The binder covered a largely nonpolar patch on a bacterial lipocalin from Bacteroidota. One target loop offered an exposed run of phenylalanine, valine, proline, leucine and isoleucine, while neighbouring segments added aromatic rings, an arginine and several hydrogen-bonding groups. All structures and outcomes described here were computed, and none was measured in the laboratory.

Target sequence: MRTVILMMLIFSFSCKSKAPQRSVVPEVDLERYAGVWYEIARYPHRFERDLVGVTATYTLRKDGKIDVLNQGYKGSLDGELSQARAVAKVPDPSEPGKLKVFFVPLIGAGYFILDLDREKYQYALVGSNSMNYLWILSRTPRMDESVYEKLTQKAASLGYDLSKLEKVPQR

Starting binder sequence: MSEKTKEFVKFLMKKADKSPEFRKVLEKLAKSGPEEKQKYVKGMAPSFSIEMDDLKVTKKELEEILAEALEEALKRVKAQ

A model of the two together, with the target as the first chain:
Amino acid sequence: MRTVILMMLIFSFSCKSKAPQRSVVPEVDLERYAGVWYEIARYPHRFERDLVGVTATYTLRKDGKIDVLNQGYKGSLDGELSQARAVAKVPDPSEPGKLKVFFVPLIGAGYFILDLDREKYQYALVGSNSMNYLWILSRTPRMDESVYEKLTQKAASLGYDLSKLEKVPQR
Amino acid sequence: MSEKTKEFVKFLMKKADKSPEFRKVLEKLAKSGPEEKQKYVKGMAPSFSIEMDDLKVTKKELEEILAEALEEALKRVKAQ
């Protein structure tokens, strides 16, 4: 059975740009992907606009689901801590680079791993269902400039507008 | 009720019609107090922001629209 009809219905909402080709990474070792990721850059959106020092911590459960802790600080690194918890899963094991993240039961959002350091799991490029969401993640609070340029070039090749990226202050 | 609110109500009701588990979530929320409903609204908002990303609204405005839509969906679930 095809799911193409459902995807077309999702994109029938007015003025919405088409989702990019979902060229996600073909393999992800979730044990290696787990742990702490620093948000190096993002498209600003209404849920992160004022947050700095942003991290995501992923903990792989025995049932294959992933506990998610997103946190950041409001306005400055000395600001008020903001946290959000969710559960992520891989709905289709044949597409391990496409996860879904649930902040409440049964209503989730796409988490698409668009690029990943296959050798050392030191960096990742992450998107969602919408072209208005993009993140650059690192195992460390600072990213080598050459790696950052490679990831932004990858994002541009997928149709993302690089002028919308903002760097996130980290400790 | 705004057109955007109607759209969200349709989404919630369609999901409840196709998912017995989600219908039960709504039924439980219908019996809950305002604090639990508000937590659910805040938890839905990131996903709806992504799914309907052409909305020109603030986080607070989105949460208000979702709260209105949730309340209407809860009324309809009770009536069934």

In the starting model, the binder's third helix lay along the target's Phe103–Gly108 loop and reached target Phe47 and Tyr133. The first two helices contacted target Leu106 and Ile107, while a binder loop and the fourth helix approached target Arg46. Each variant carried substitutions in the binder and was built on, and compared with, the best design so far, termed the incumbent.

The F11Y/P46R variant was a far better predicted binder and became the incumbent. In the third helix, the binder's new Arg46 kept the proline's packing on target Phe47 and Phe103 and extended to Ala84. The pose shifted, and binder Ile50 gained a backbone hydrogen bond to target Ser128 while leaving Tyr133. Arginine can lie against aromatic rings and suits a helix better than proline. Position 11, in the first helix, made no steady target contact in either form, but the two substitutions were not tested separately.

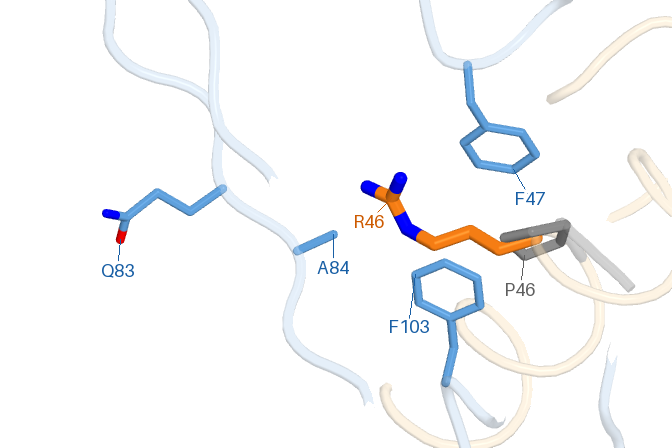
The P46R site with target Phe47, Ala84 and Phe103, showing the old side chain in gray, the new one in orange and target residues in blue. Only one of the repeated predictions is pictured each time, with dashes for its possible hydrogen bonds; only those that persist from model to model count as bonds in the text.

E51K, in the third helix, ranked lower. The glutamate had packed on target Ala109 and Asn129 and hydrogen-bonded to the Gly110 backbone. Lysine kept Ala109 but bonded to the Gly108 backbone instead, and binder Ile50 lost its bond to target Ser128. Replacing a hydrogen-bond acceptor with a donor probably unsettled this part of the interface.

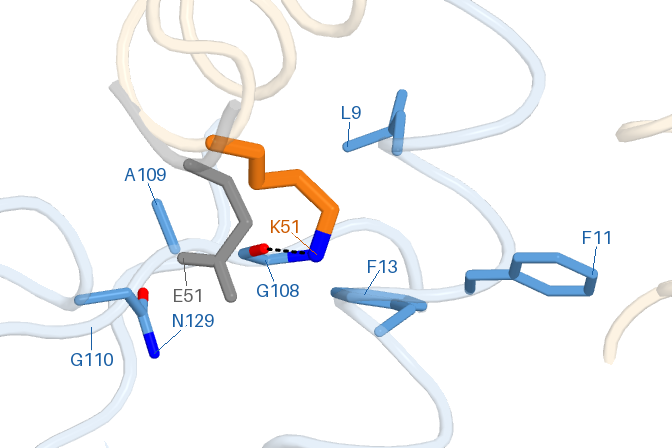
E51K beside target Gly108, Ala109, Gly110 and Asn129.

K15F left the ranking essentially unchanged, and the incumbent stood. This first-helix lysine had packed on target Leu106 and hydrogen-bonded to its backbone. Phenylalanine gave up the bond but packed on both Leu106 and Ile107, suggesting that nonpolar contact could compensate.

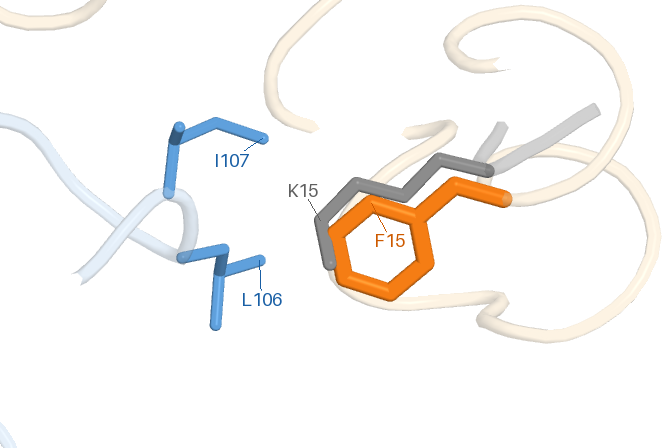
K15F with target Leu106 and Ile107.

F22Y/M52F was a poorer predicted binder. In the second helix, tyrosine preserved the phenylalanine's contacts with target Leu106 and Ile107, though it brought a hydroxyl to a nonpolar site. In the binder loop, Met52 had rested on target Phe11, whereas its replacement only grazed Tyr133. Either change could have been responsible.

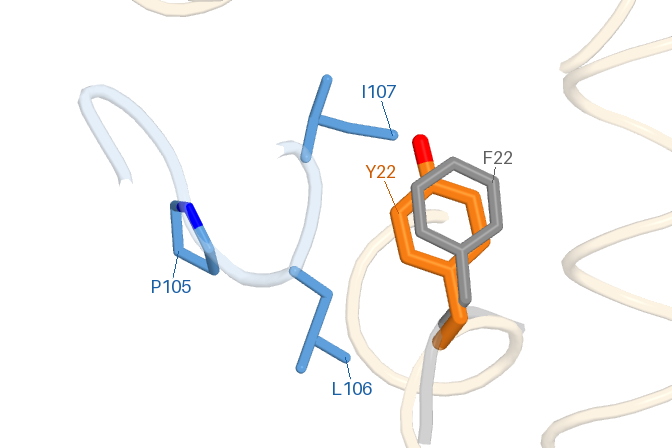
F22Y near target Pro105, Leu106 and Ile107.

E51M/K59E ranked far lower. Methionine retained the contact with target Ala109 but lost Asn129 and the Gly110 hydrogen bond, and binder Ile50 again lost its bond to target Ser128. In the fourth helix, Lys59 had lain against target Arg46 and Phe47, while glutamate touched only Phe47. Both sites lost contacts, so the cost could not be apportioned.

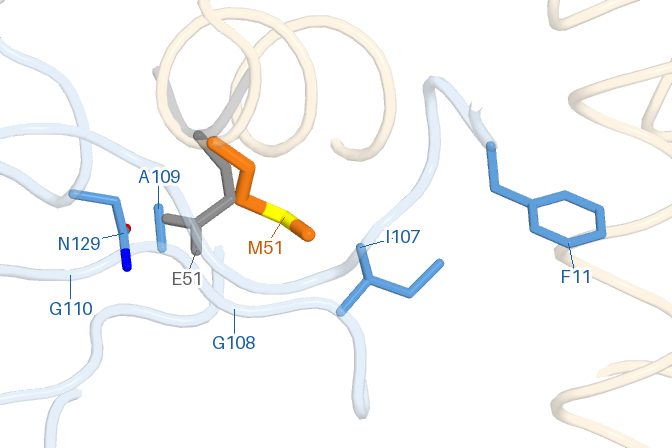
E51M with target Ala109, Gly110 and Asn129.

K15V/I50F was predicted to be very harmful. Valine made no steady target contact, abandoning Leu106. In the third helix, phenylalanine kept the isoleucine's contacts with target Phe103, Ala109 and Ser128 and added Tyr133. The short valine offered one explanation, but a poorly fitting rigid ring at position 50 could not be excluded.

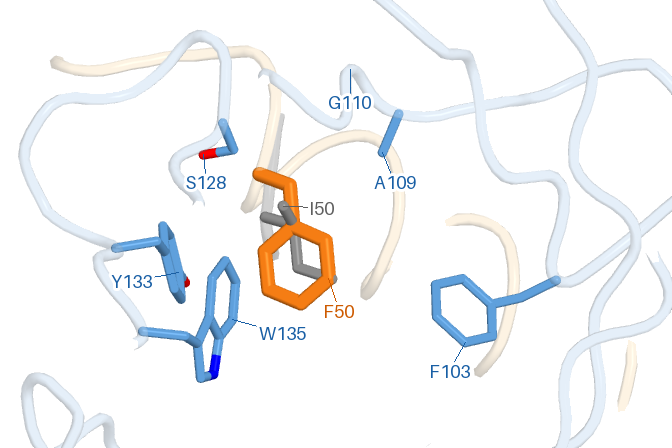
I50F among target Phe103, Ala109, Ser128 and Tyr133.

With G43S/E51D, the design ranked much worse. In the third helix, serine packed on target Phe103 and Val104, which glycine had only brushed. Aspartate kept the glutamate's partners and added hydrogen bonds to target Asn129. However, binder Tyr40 lost target Pro105, and binder Ser47 lost its packing on Gly108. A side chain at position 43 may have crowded the loop, or the shorter acid may have pulled the helix out of place.

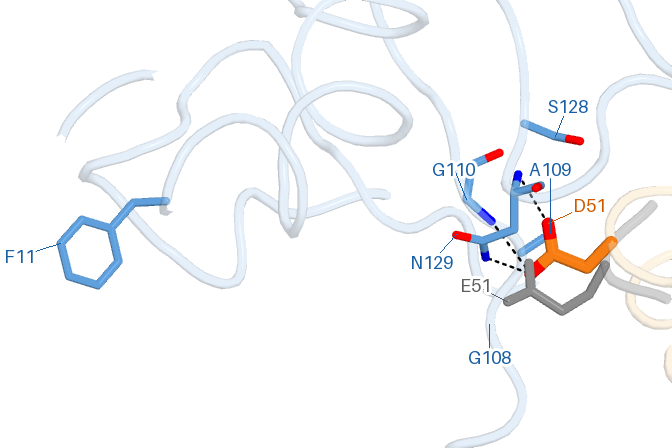
E51D beside target Ala109, Gly110 and Asn129.

L55E/K59D ranked worse. In the binder loop, glutamate replaced a marginal contact with target Arg46 by a hydrogen bond to Asn132. Asp59 formed a salt bridge with target Arg46 but lost the lysine's packing on Phe47. Exposed polar pairs compete with water, and these may not have repaid the lost packing.

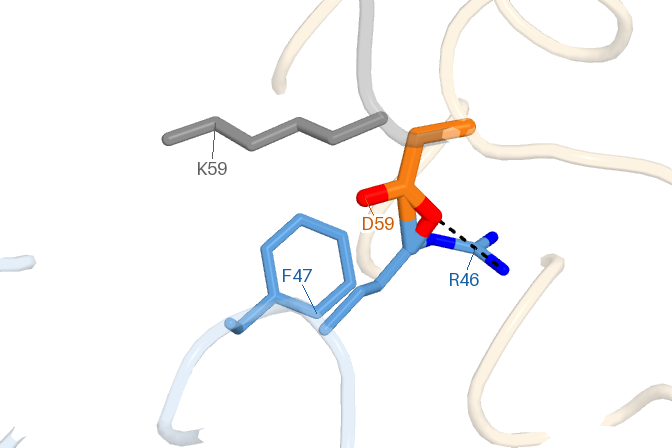
K59D with target Arg46 and Phe47.

K14E was predicted to be harmless but brought no gain, so it was not retained. Neither side chain at this first-helix position touched the target steadily, which probably explained the tolerance of a charge reversal.

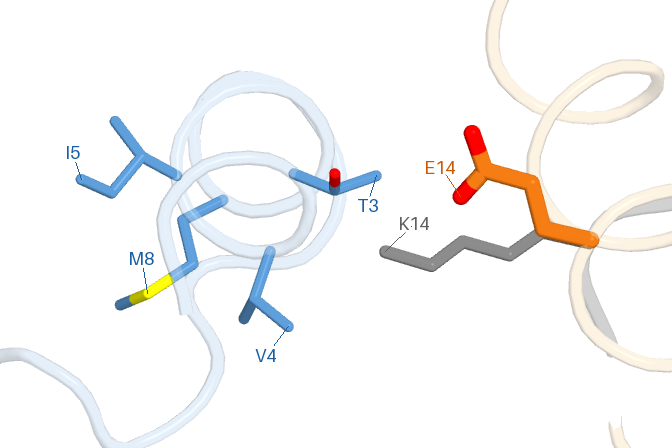
K14E near target Thr3, Val4, Ile5 and Met8.

Y40E produced a much poorer predicted binder. The third-helix tyrosine had packed on target Val104 and Pro105 and hydrogen-bonded to the Pro105 backbone. Glutamate kept Val104 but moved to Leu106 and its backbone, while binder Lys15 lost its hold on that leucine. The nonpolar loop appeared to favor a broad ring with a hydroxyl over a charged side chain.

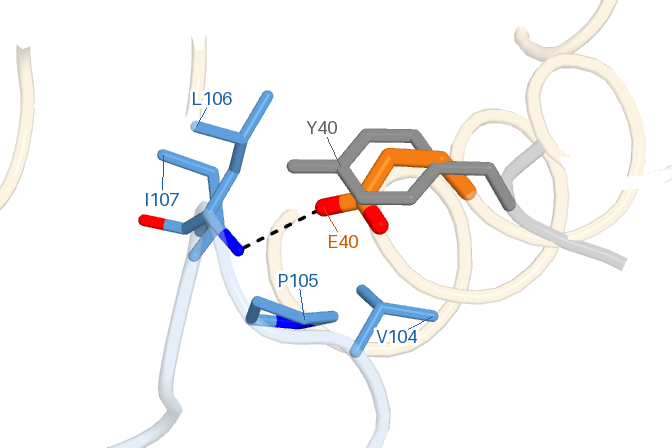
Y40E against target Val104, Pro105 and Leu106.

R46V/S47N, in the third helix, was predicted to be harmful. Valine still touched target Phe47 and Phe103 but fell short of Ala84. Asparagine kept the serine's packing on target Ile107 and Gly108 and its bond to the Ile107 backbone, and added Phe103. Binder Ser49 lost its hydrogen bond to target Arg46. Valine's modest helix propensity or asparagine's extra bulk might have contributed.

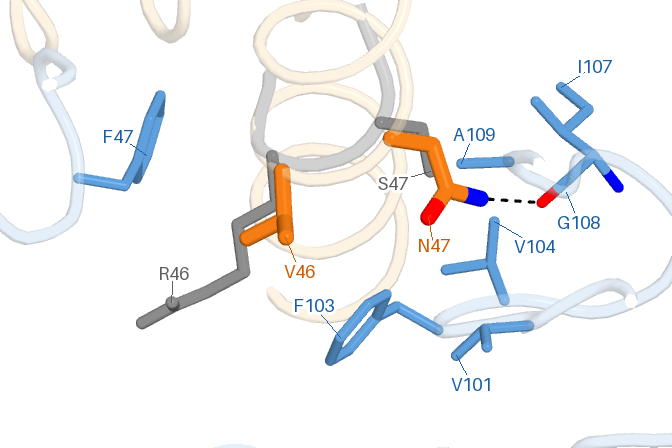
R46V/S47N with target Phe47, Phe103, Ile107 and Gly108.

M44F ranked below the incumbent. Both side chains packed on target Ile107 from the third helix, but the pose shifted. Binder Tyr40 lost target Pro105 and binder Phe48 lost Ile107, despite new contacts elsewhere. The rigid ring seemed to disturb neighbours that the flexible methionine had accommodated.

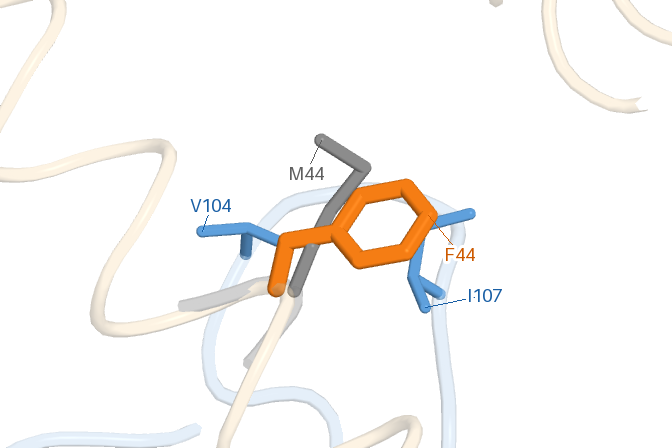
M44F beside target Val104 and Ile107.

E63S made no appreciable difference to the ranking and was set aside. The fourth-helix glutamate had only skimmed target Phe47, and serine made no steady contact, as expected of a peripheral position.

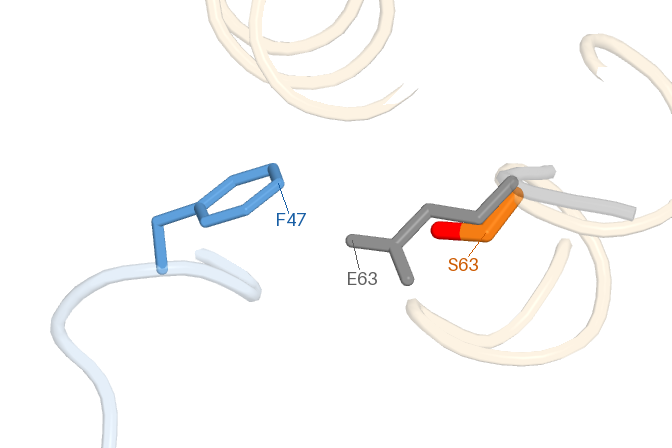
E63S near target Phe47.

K10L/A45Y ranked lower. In the first helix, leucine gave up a faint contact with target Met7. In the third, tyrosine packed on target Arg46 and Phe47, where alanine had scarcely reached Phe47. The pose shifted and binder Ser49 lost its bond to target Arg46, suggesting crowding, although the substitutions were not separated.

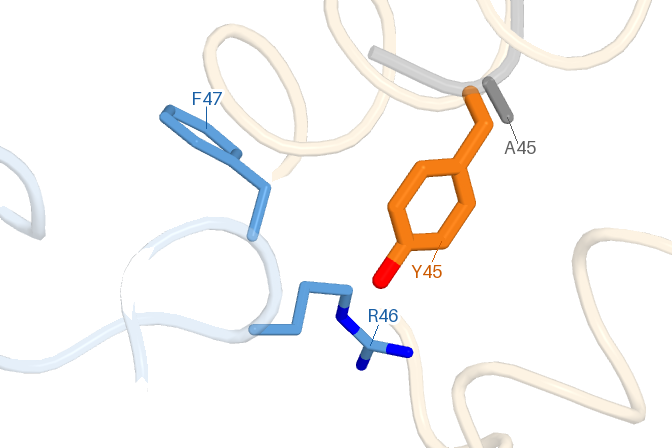
A45Y with target Arg46 and Phe47.

L12K/A45F was a far poorer predicted binder. Lysine lost the first-helix leucine's light contact with target Ile107, while phenylalanine packed on target Phe47. The pose shifted, adding contacts around the binder loop but breaking the bonds from binder Lys15 and Tyr40 to target Leu106 and Pro105. Bulk at position 45 was again suspect, though a charge at position 12 might also have disturbed the binder's own packing.

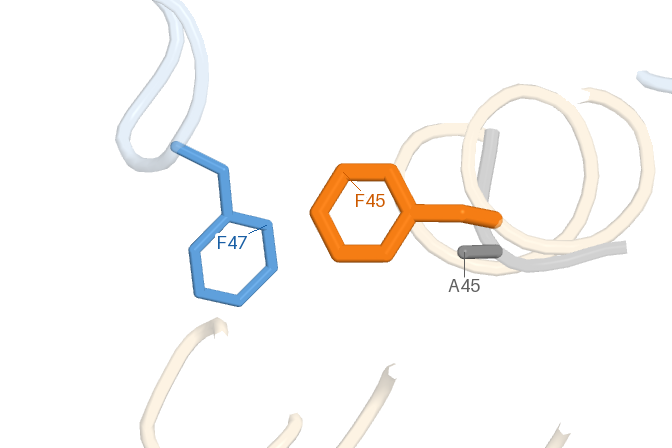
A45F beside target Phe47.

I50M ranked higher and became the incumbent. Isoleucine had packed on target Phe103 and Ala109. Methionine left Phe103 and packed on Ala109, Ser128, Tyr133 and Trp135, keeping the backbone bond to Ser128 and adding a backbone-to-backbone bond with Ser130. As the pose shifted, binder Glu7 and Phe8 met target Phe13, and binder Arg46 left Ala84. The long, unbranched side chain plausibly fitted against the aromatic rings while letting the backbone settle closer.

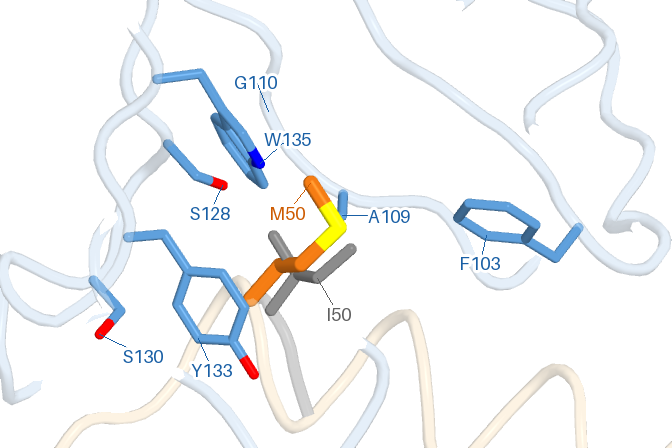
I50M among target Ala109, Ser128, Ser130, Tyr133 and Trp135.

E7D ranked about level with the new incumbent and was not kept. The shorter first-helix side chain lost target Phe13 and only brushed Ser12, implying that the glutamate's contact contributed little.

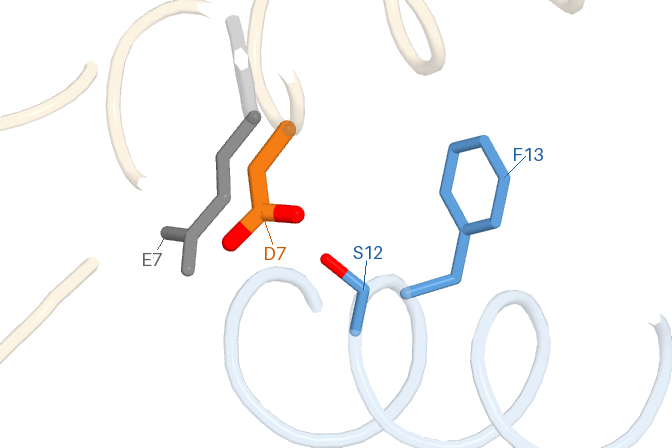
E7D near target Ser12 and Phe13.

K15I was predicted to be harmful. The lysine had packed on target Leu106 and Ile107 and bonded to the Leu106 backbone, whereas isoleucine barely reached Ile107. Together with the tolerated phenylalanine and the disengaged valine, this suggested that position 15 needed reach more than charge.

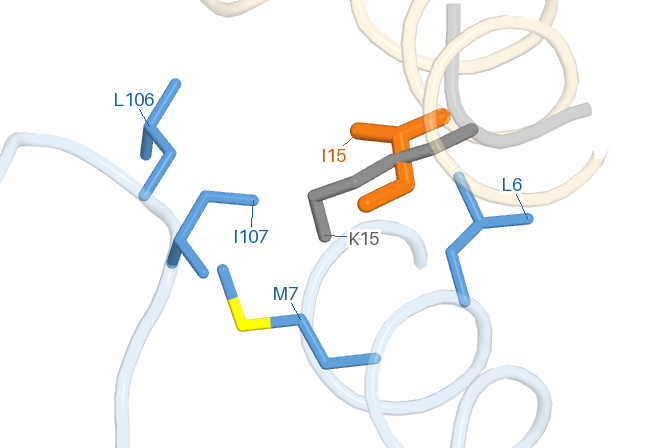
K15I with target Leu106 and Ile107.

The best design overall was therefore F11Y/P46R/I50M, a far better predicted binder than the starting design, with a confidently modelled interface.

Final binder sequence: MSEKTKEFVKYLMKKADKSPEFRKVLEKLAKSGPEEKQKYVKGMARSFSMEMDDLKVTKKELEEILAEALEEALKRVKAQ

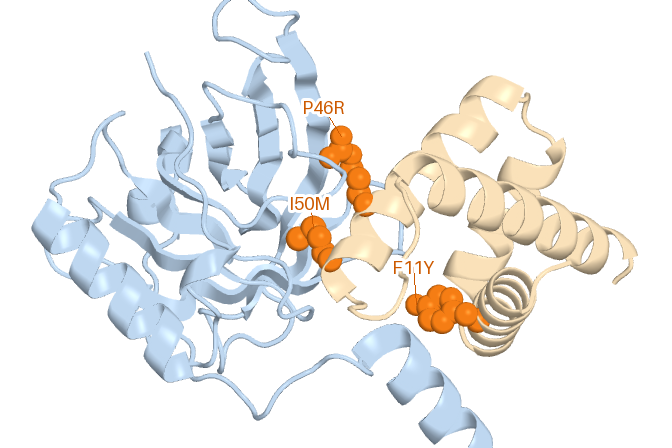
The final complex, with the target in pale blue, the binder in pale orange and the side chains that differ from the start as orange spheres.

Overall, the predictions favored a binder whose third helix carried the interface. Against the target's Val104–Ile107 stretch, they favored tyrosine at binder position 40, flexible methionine at 44 and a long side chain, lysine or phenylalanine, at 15, supported by Phe22 and Phe48. Methionine at 50 suited target Tyr133 and Trp135, and glutamate at 51 suited the Gly110 backbone. On evidence from paired substitutions only, arginine at 46 was favored against target Phe47 and Phe103, lysine at 59 against target Arg46 and Phe47, and small residues at 43, 45 and 47. Binder positions 7, 14 and 63 tolerated the changes tried.

The predictions disfavored an acid at binder position 40, lysine at 51, short branched residues at 15, and aromatic rings at 44 and probably 45. Added contacts, even a salt bridge, did not ensure a higher rank, and they often came at the expense of existing packing and hydrogen bonds to the target's backbone.